# A nanobody on the helices of bacterioferritin

The starting design was a nanobody of 122 residues that lay across a largely helical surface of bacterioferritin, an iron storage protein, from Betaproteobacteria. All structures and outcomes described here were computed, and none was checked by experiment.

Target sequence: MTEKNTGGSPLAPAHQLLNELIGAFWSASIQHQTHLALISALGLTNLSNQMQAHISDEPLTLKTLTDRLLDIGGTPDFTIAQPRIGHTLRSILEADLQVQEAGLPVLNQAIETLVALRDATTRRLIEDVLVGEEAHLSWLKNELSLLDRMGESLYLSVRVSATTA

Starting design: DVQLVESGGGLVQPGGSLRLSCAASGFTSSIDLMGWFRQAPGKEREFIGAIDVKDGSTWYAYSEKGRFTISRDNSKNTLYLQMNSLRPEDTAVYYCAARGLFSPGFFNGGYWGQGTLVTVSS

Here is the predicted structure of the unmutated complex.
Amino acid sequence: MTEKNTGGSPLAPAHQLLNELIGAFWSASIQHQTHLALISALGLTNLSNQMQAHISDEPLTLKTLTDRLLDIGGTPDFTIAQPRIGHTLRSILEADLQVQEAGLPVLNQAIETLVALRDATTRRLIEDVLVGEEAHLSWLKNELSLLDRMGESLYLSVRVSATTA
Amino acid sequence: DVQLVESGGGLVQPGGSLRLSCAASGFTSSIDLMGWFRQAPGKEREFIGAIDVKDGSTWYAYSEKGRFTISRDNSKNTLYLQMNSLRPEDTAVYYCAARGLFSPGFFNGGYWGQGTLVTVSS
Repeated sequence: MTEKNTGGSPLAPAHQLLNELIGAFWSASIQHQTHLALISALGLTNLSNQMQAHISDEPLTLKTLTDRLLDIGGTPDFTIAQPRIGHTLRSILEADLQVQEAGLPVLNQAIETLVALRDATTRRLIEDVLVGEEAHLSWLKNELSLLDRMGESLYLSVRVSATTA
Repeated sequence: DVQLVESGGGLVQPGGSLRLSCAASGFTSSIDLMGWFRQAPGKEREFIGAIDVKDGSTWYAYSEKGRFTISRDNSKNTLYLQMNSLRPEDTAVYYCAARGLFSPGFFNGGYWGQGTLVTVSS
């Protein structure tokens, strides 16, 4: 009986995609949490509250992606790239912006691959991630634009307050 | 494997234009995304934009809005970066990058050229 190559499982591309994305999101999440702590240490409570709103669901997102990998018979096997840690307000925002901007084409490519694989469930999960990443990107662009227009001293002065919420 | 070679860098006056090229060779059928990055002295490498080599969709960094255009010539496996309205702040080494569907770390685990220097100075 002639056996077809089983190394070309129809699910292998989805396993590889999920592992790449899980690894990348771990790296980004480490970067985001580190930057949140740095901004909080500067006393910029208003800014840190806004940052937290964009990143607080990342552990659940990572678990959801990992659960999907397991559900389709994959094995966690990913590499976490070195996060980029900024040292100033501007470099923190710029590092986060760079990660978000470089990731958009990759997430869009992943969605197209999942369409071709007819894996609608994984596609939906990645689409949800993309929506959140675009919202985070928009916020970063706006903050950097405000920093540019106001200058750092004025920008900081309106970002320290979280009193009376 | 894929090899990327950038060209077209050089000295240009502020307000000028320059077109960079990136020739791809080797197993280029494995490439799905190509992109441009730059690194100014003393700064981190910065994403400029990317193009999907199959359908031509493009993404651009916020900082380069409207001044830079990415395009490619499929018949020559060549990626282009058209830069207009250049400023001294655009002085950097410009890198071409390419990746397939499954490159670890997005572009970081893909293929990179050696870079071409662009200097914007009067």

Residues are numbered sequentially along each chain, without an antibody numbering scheme. The binder gathered several side chains around the target's P105: L33 from CDR1, which also reached target V106 and Q109, and A50 and W59 from CDR2. From the binder's framework, F47 and Y62 made backbone hydrogen bonds to target Q98 and E101, respectively.

CDR3 spanned this helix and a neighbouring one. Its R99 formed a salt bridge with target E20, its F102 lay against target P13, Q16 and L17, and its F106 sat among target L21, A24, G103 and V106. Each mutant was made from, and compared with, the best design so far, called the incumbent.

## CDR3 between the helices

If a mutant carrying W59M, L101K and F106H were tested, it should come out far behind the incumbent. No reliable bound arrangement emerged. In the incumbent, the three original side chains had rested on the target: W59 on P105 and N108, L101 on Q109, and F106 on the nonpolar patch around A24. Histidine is smaller and more polar than phenylalanine and may have suited that patch poorly, although its effect could not be separated from the others.

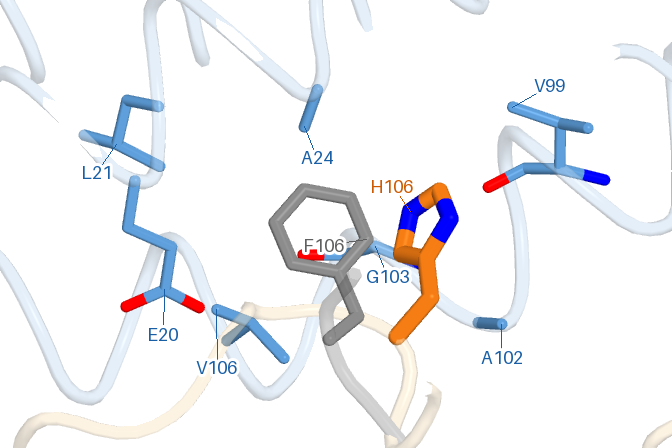
F106H overlaid on the earlier pose near target L21, A24, G103 and V106, with the old side chain gray, the new one orange and target residues blue. In every panel, a dashed line is a polar contact in that particular model; only those that persist from model to model count as bonds in the text.

With L101Y, S103R and F106Y, the predicted interface was far worse than that of the incumbent, and the binder's placement was uncertain. Binder S103 had only grazed target E20, so an arginine there might have offered a salt bridge, but no benefit was apparent. Tyrosine kept the ring at binder position 106 while adding a hydroxyl, which would be costly to bury without a hydrogen bond partner.

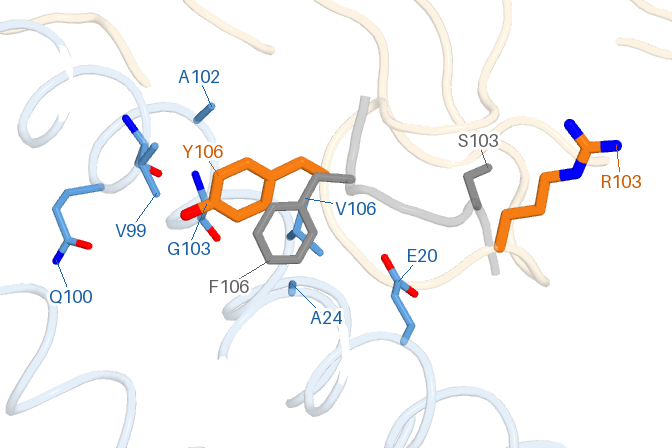
F106Y and S103R overlaid on the earlier pose, beside target E20, A24, G103 and V106.

## CDR1 and CDR2 around target P105

Checked in silico, D32T with W59L looked like a downgrade. Binder D32 had made only marginal contact with target Q109, whereas W59 had covered target P105 and N108. Proline rings stack well on aromatic faces, so losing the indole seemed the likelier cause, though the mutant's own contacts could not be assigned.

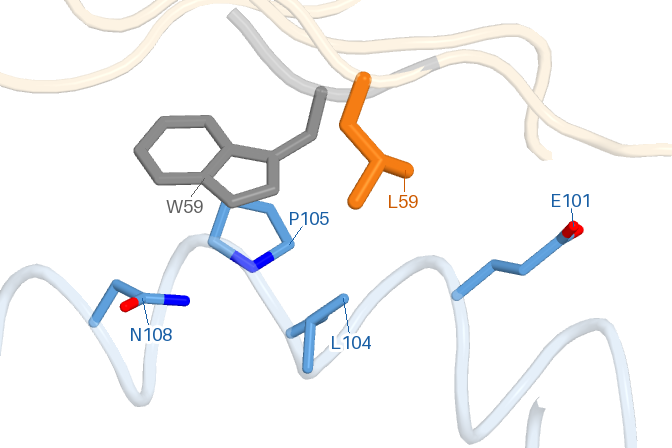
W59L beside target E101, L104, P105 and N108.

Introducing L33G, W59F and L101F greatly decreased the binder's predicted affinity and left it without a dependable pose. Glycine removed the side chain that had touched target P105, V106 and Q109, while phenylalanine at binder position 59 offered a smaller ring to the same proline. Together they probably stripped away packing that a bulkier residue at binder position 101 could not replace.

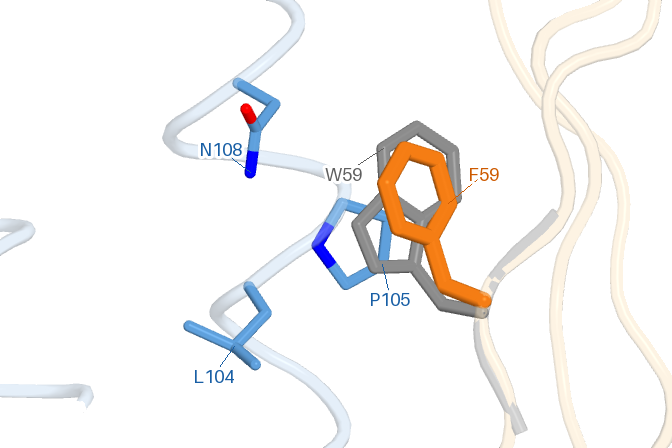
W59F superimposed on the earlier pose, with target L104, P105 and N108.

The binder was next altered by W59Y and L101V, and its modelled grip was greatly loosened. Both mutations were conservative in kind, yet the complex could no longer be placed with confidence. Tyrosine presents less ring surface than tryptophan to target P105, and valine has less reach than leucine toward target Q109. Size and shape may therefore have mattered as much as chemical class.

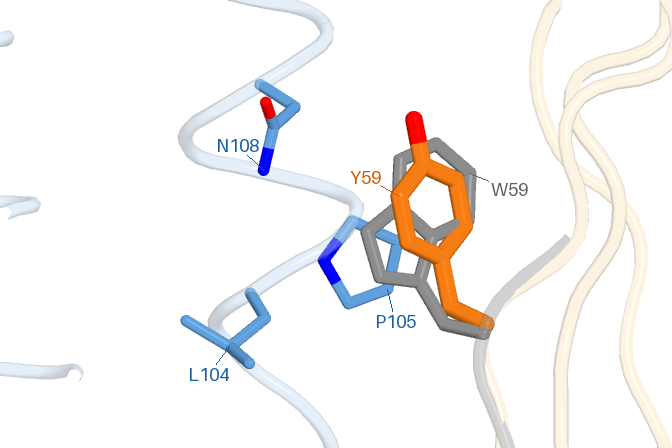
W59Y superimposed on the earlier pose, with target L104, P105 and N108.

Were D32H, L33I and G109F tested together, they should fall far behind the incumbent. No clear binding mode was found. Isoleucine branches closer to the backbone than leucine and may have fitted less well against target P105, V106 and Q109. The other mutations put rings where the binder had made little or no steady contact, and replacing its G109 could also have changed the shape of CDR3.

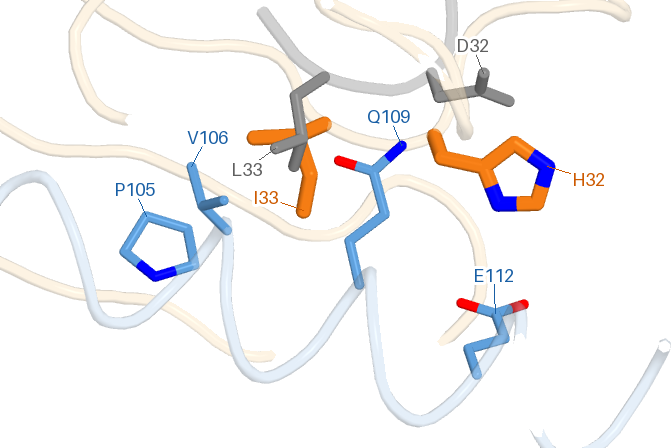
L33I and D32H near target P105, V106, Q109 and E112.

## The CDR3 loop and the surface around target E20

The interface computed for F106P with F107P was far poorer than the incumbent's, with no settled pose. Binder F106 had bridged the two target helices, while F107 had lightly brushed target A102 and P105. Consecutive prolines removed both aromatic rings and restricted the backbone, so the loop probably lost its shape as well as its packing.

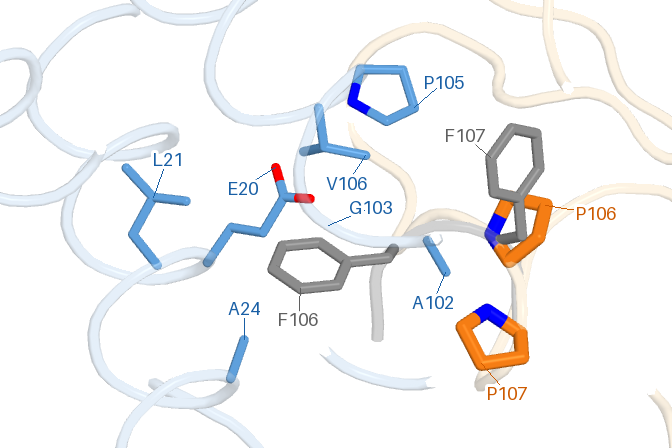
F106P and F107P laid onto the earlier pose, among target L21, A24, A102, P105 and V106.

On computational inspection, D32I, G100L and F102R looked like a step down. Binder D32 and G100 had only skimmed target Q109, but F102 had rested on target P13, Q16 and L17. Arginine brought a charge to that partly nonpolar surface, and leucine may have crowded the loop where glycine had fitted. Without a trustworthy pose, neither explanation could be confirmed.

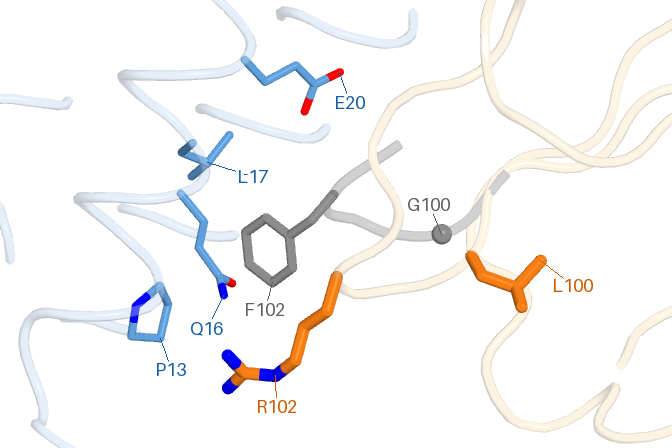
F102R and G100L laid onto the earlier pose, near target P13, Q16, L17 and E20.

Introducing L33V, G100D and F106L sharply lowered the expected affinity, and the binder's position became uncertain. Binder residues 33 and 106 stayed hydrophobic but shrank, perhaps leaving gaps around target V106, which both had touched. The aspartate added a charge and removed glycine's flexibility, either of which could have contributed.

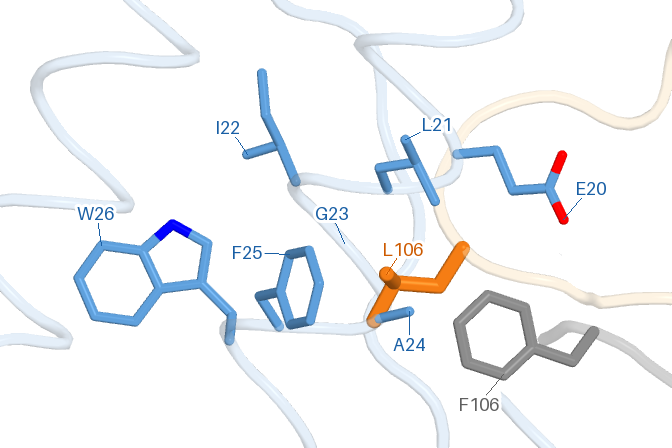
F106L laid onto the earlier pose, beside the target stretch from E20 to W26.

The binder was then altered by D52G and F102Y, and its predicted grip was greatly tightened. The ring at binder position 102 shifted from target P13, Q16 and L17 to Q16, N19 and E20, a more polar surface that plausibly suited tyrosine. Binder D52 had made no steady contact and G52 only grazed target Q109, so the contacts did not explain any contribution from that mutation.

The gain came even though target Q109 lost its hydrogen bond from binder R99 and its packing against binder L101. Neither mutation could be credited alone, and both were carried forward in the new incumbent.

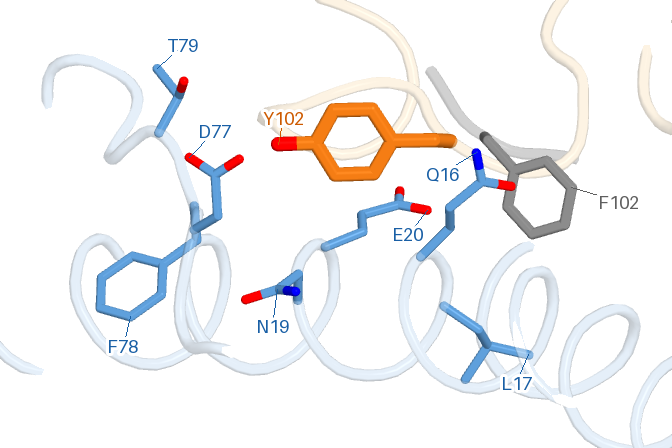
F102Y with target Q16, L17, N19 and E20, and the target loop from D77 to T79.

If W59Y and F106Q were tested on this background, the mutant should finish far behind the incumbent. Binder W59 had been lying on target L104, P105 and N108, and F106 on target A24, G103 and V106; no credible pose survived their replacement. A smaller ring at one site and a polar amide at the other probably weakened two areas of nonpolar packing at once.

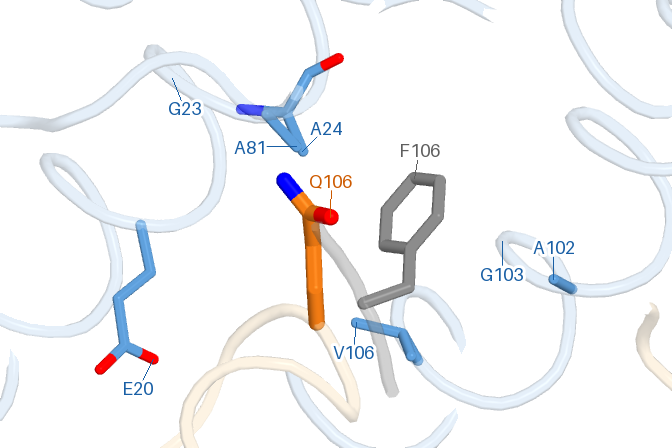
F106Q among target E20, A24, G103 and V106.

With D55S, R99K and F107W, the predicted interface was far better than that of the incumbent. Binder K99 preserved the salt bridge to target E20 and the contact with target V106. Where binder F107 had only brushed the surface, W107 made a hydrogen bond to the backbone of target A102, something an indole NH can do and a phenyl ring cannot. Binder S103 also gained a backbone hydrogen bond to target E20.

Binder position 55 stayed peripheral, exchanging a faint contact with target Q109 for one with E112. The new hydrogen bonds offered a plausible explanation, but no mutation was isolated. All three passed into the new incumbent.

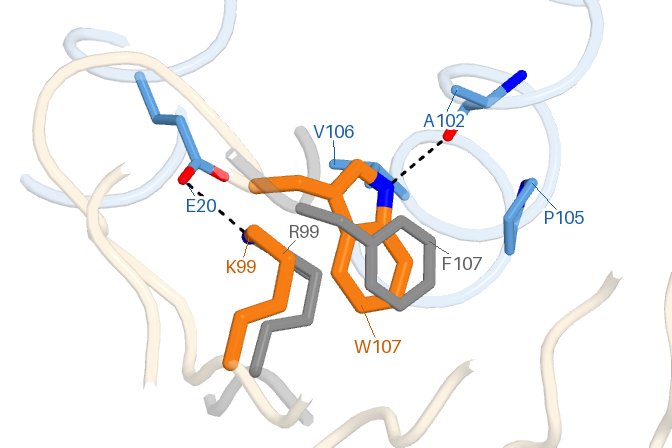
R99K and F107W with target E20, A102, P105 and V106.

Examined in silico, Y102R with F106R looked like a severe downgrade, with no well-defined complex. Both original rings had touched target E20, so positive charges might have seemed suitable. However, binder F106 had also covered target A24, G103 and V106, where a guanidinium group would be expensive to bury. A nearby acid was apparently not enough to repay the loss of both rings.

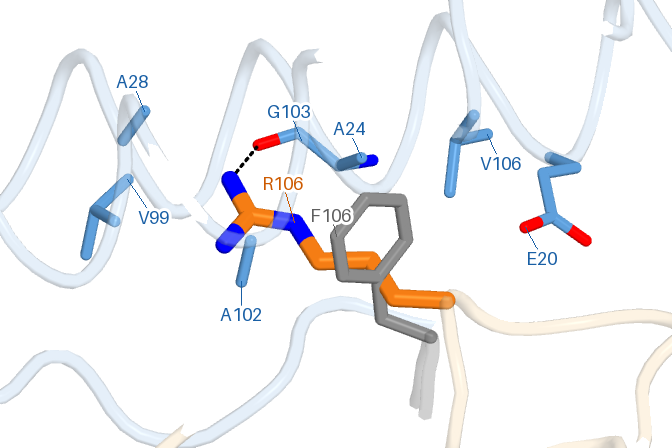
F106R near target E20, A24, G103 and V106.

Introducing A50V, K99Y and S103R greatly reduced the computed affinity. Binder V50 still touched target P105, as alanine had, but Y99 replaced the salt bridge to target E20 with a hydrogen bond and lost the contact with target V106. Binder R103 only skimmed target Q16 and E20, lacking the backbone hydrogen bond that serine had made.

The loop also rearranged: binder G105 gained a backbone hydrogen bond to target E20, while binder Y102 left target Q16, N19 and E20 for P13. A positive charge at position 103 thus seemed no substitute for one at 99.

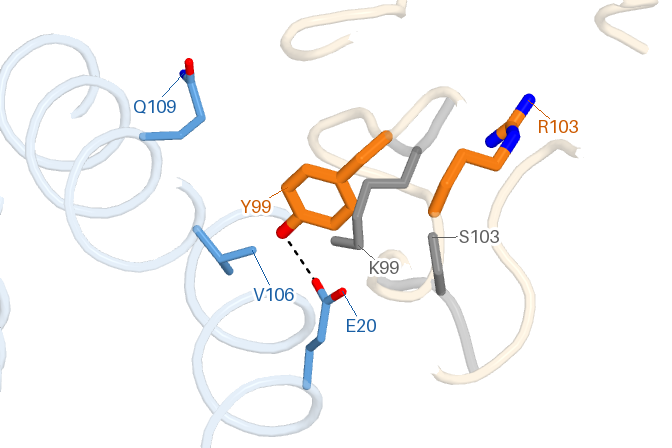
K99Y and S103R with target E20, V106 and Q109.

## The target helix from A102 to Q109

The binder was altered by W59V and P104S, and its modelled hold was greatly weakened. Valine still touched target P105 but no longer reached L104 or N108. Binder residue 104 grazed target T79 both before and after, yet its neighbours suffered: Y102 lost contact with target N19 and E20, and S103 lost its hydrogen bond to target E20. The binder's proline may have served mainly to hold CDR3 in shape.

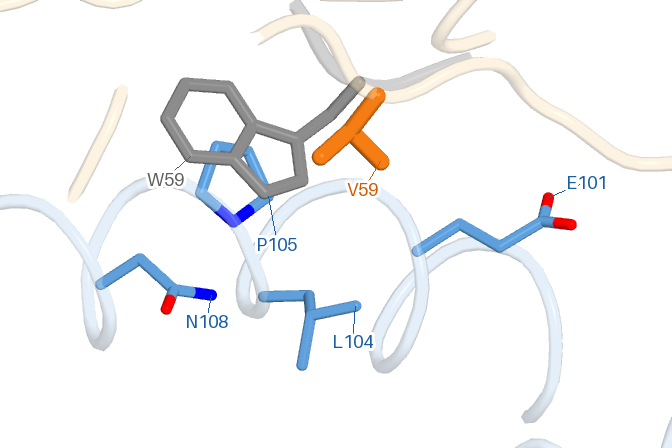
W59V beside target E101, L104, P105 and N108.

If D32S and W107S were tested, they should come out far behind the incumbent. Binder D32 had by then been resting on target Q109, and W107 had bonded to the backbone of target A102. Serine can donate a hydrogen bond but was probably too short to replace the indole, although the pose was too uncertain to show this.

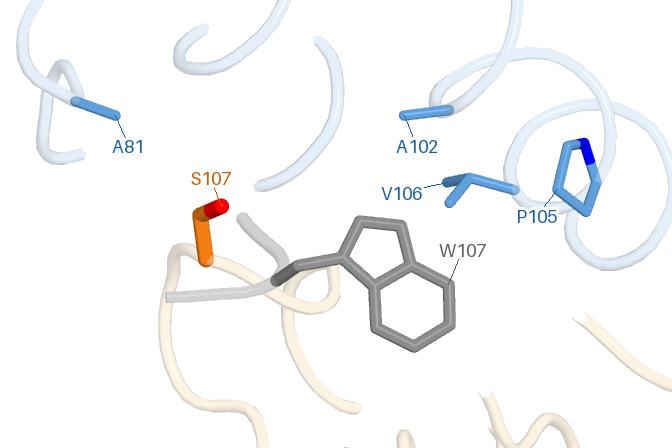
W107S near target A81, A102, P105 and V106.

## The interface as a whole

The best design overall carried D52G, D55S, R99K, F102Y and F107W. It was predicted to bind far better than the starting design, and its interface was modelled with confidence.

Final design: DVQLVESGGGLVQPGGSLRLSCAASGFTSSIDLMGWFRQAPGKEREFIGAIGVKSGSTWYAYSEKGRFTISRDNSKNTLYLQMNSLRPEDTAVYYCAAKGLYSPGFWNGGYWGQGTLVTVSS

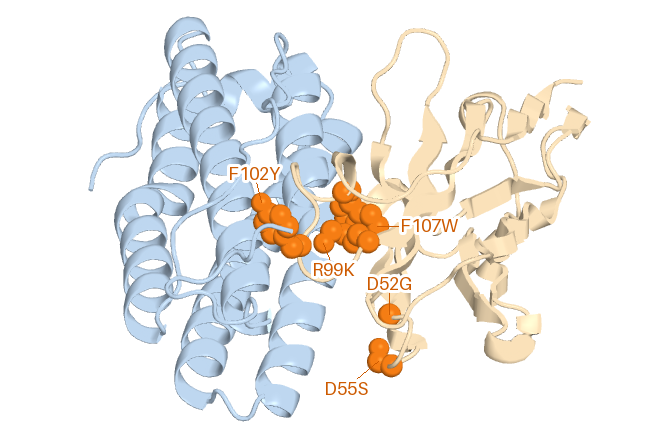
The whole final complex, with the target pale blue, the binder pale orange and the side chains that differ from the start as orange spheres.

Because every mutant combined several mutations, the preferences of single positions remained inferences. Around target P105, the predictions favored leucine at binder position 33 and the broad ring of tryptophan at 59. Between the helices, they favored phenylalanine at binder position 106, over target A24, G103 and V106. The binder's unchanged framework added backbone hydrogen bonds from R45, F47 and Y62 to target R84, Q98 and E101, respectively.

Beside this packing, the predictions favored well-placed polar groups on the binder: lysine at 99 paired with target E20, tyrosine at 102 along target Q16, N19 and E20, and tryptophan at 107 bonded to the backbone of target A102, with binder S103 and P104 retained. They disfavored combinations that shrank binder W59 or W107, reshaped L33, replaced F106, removed the charge at 99, or put arginine at 102 or 103.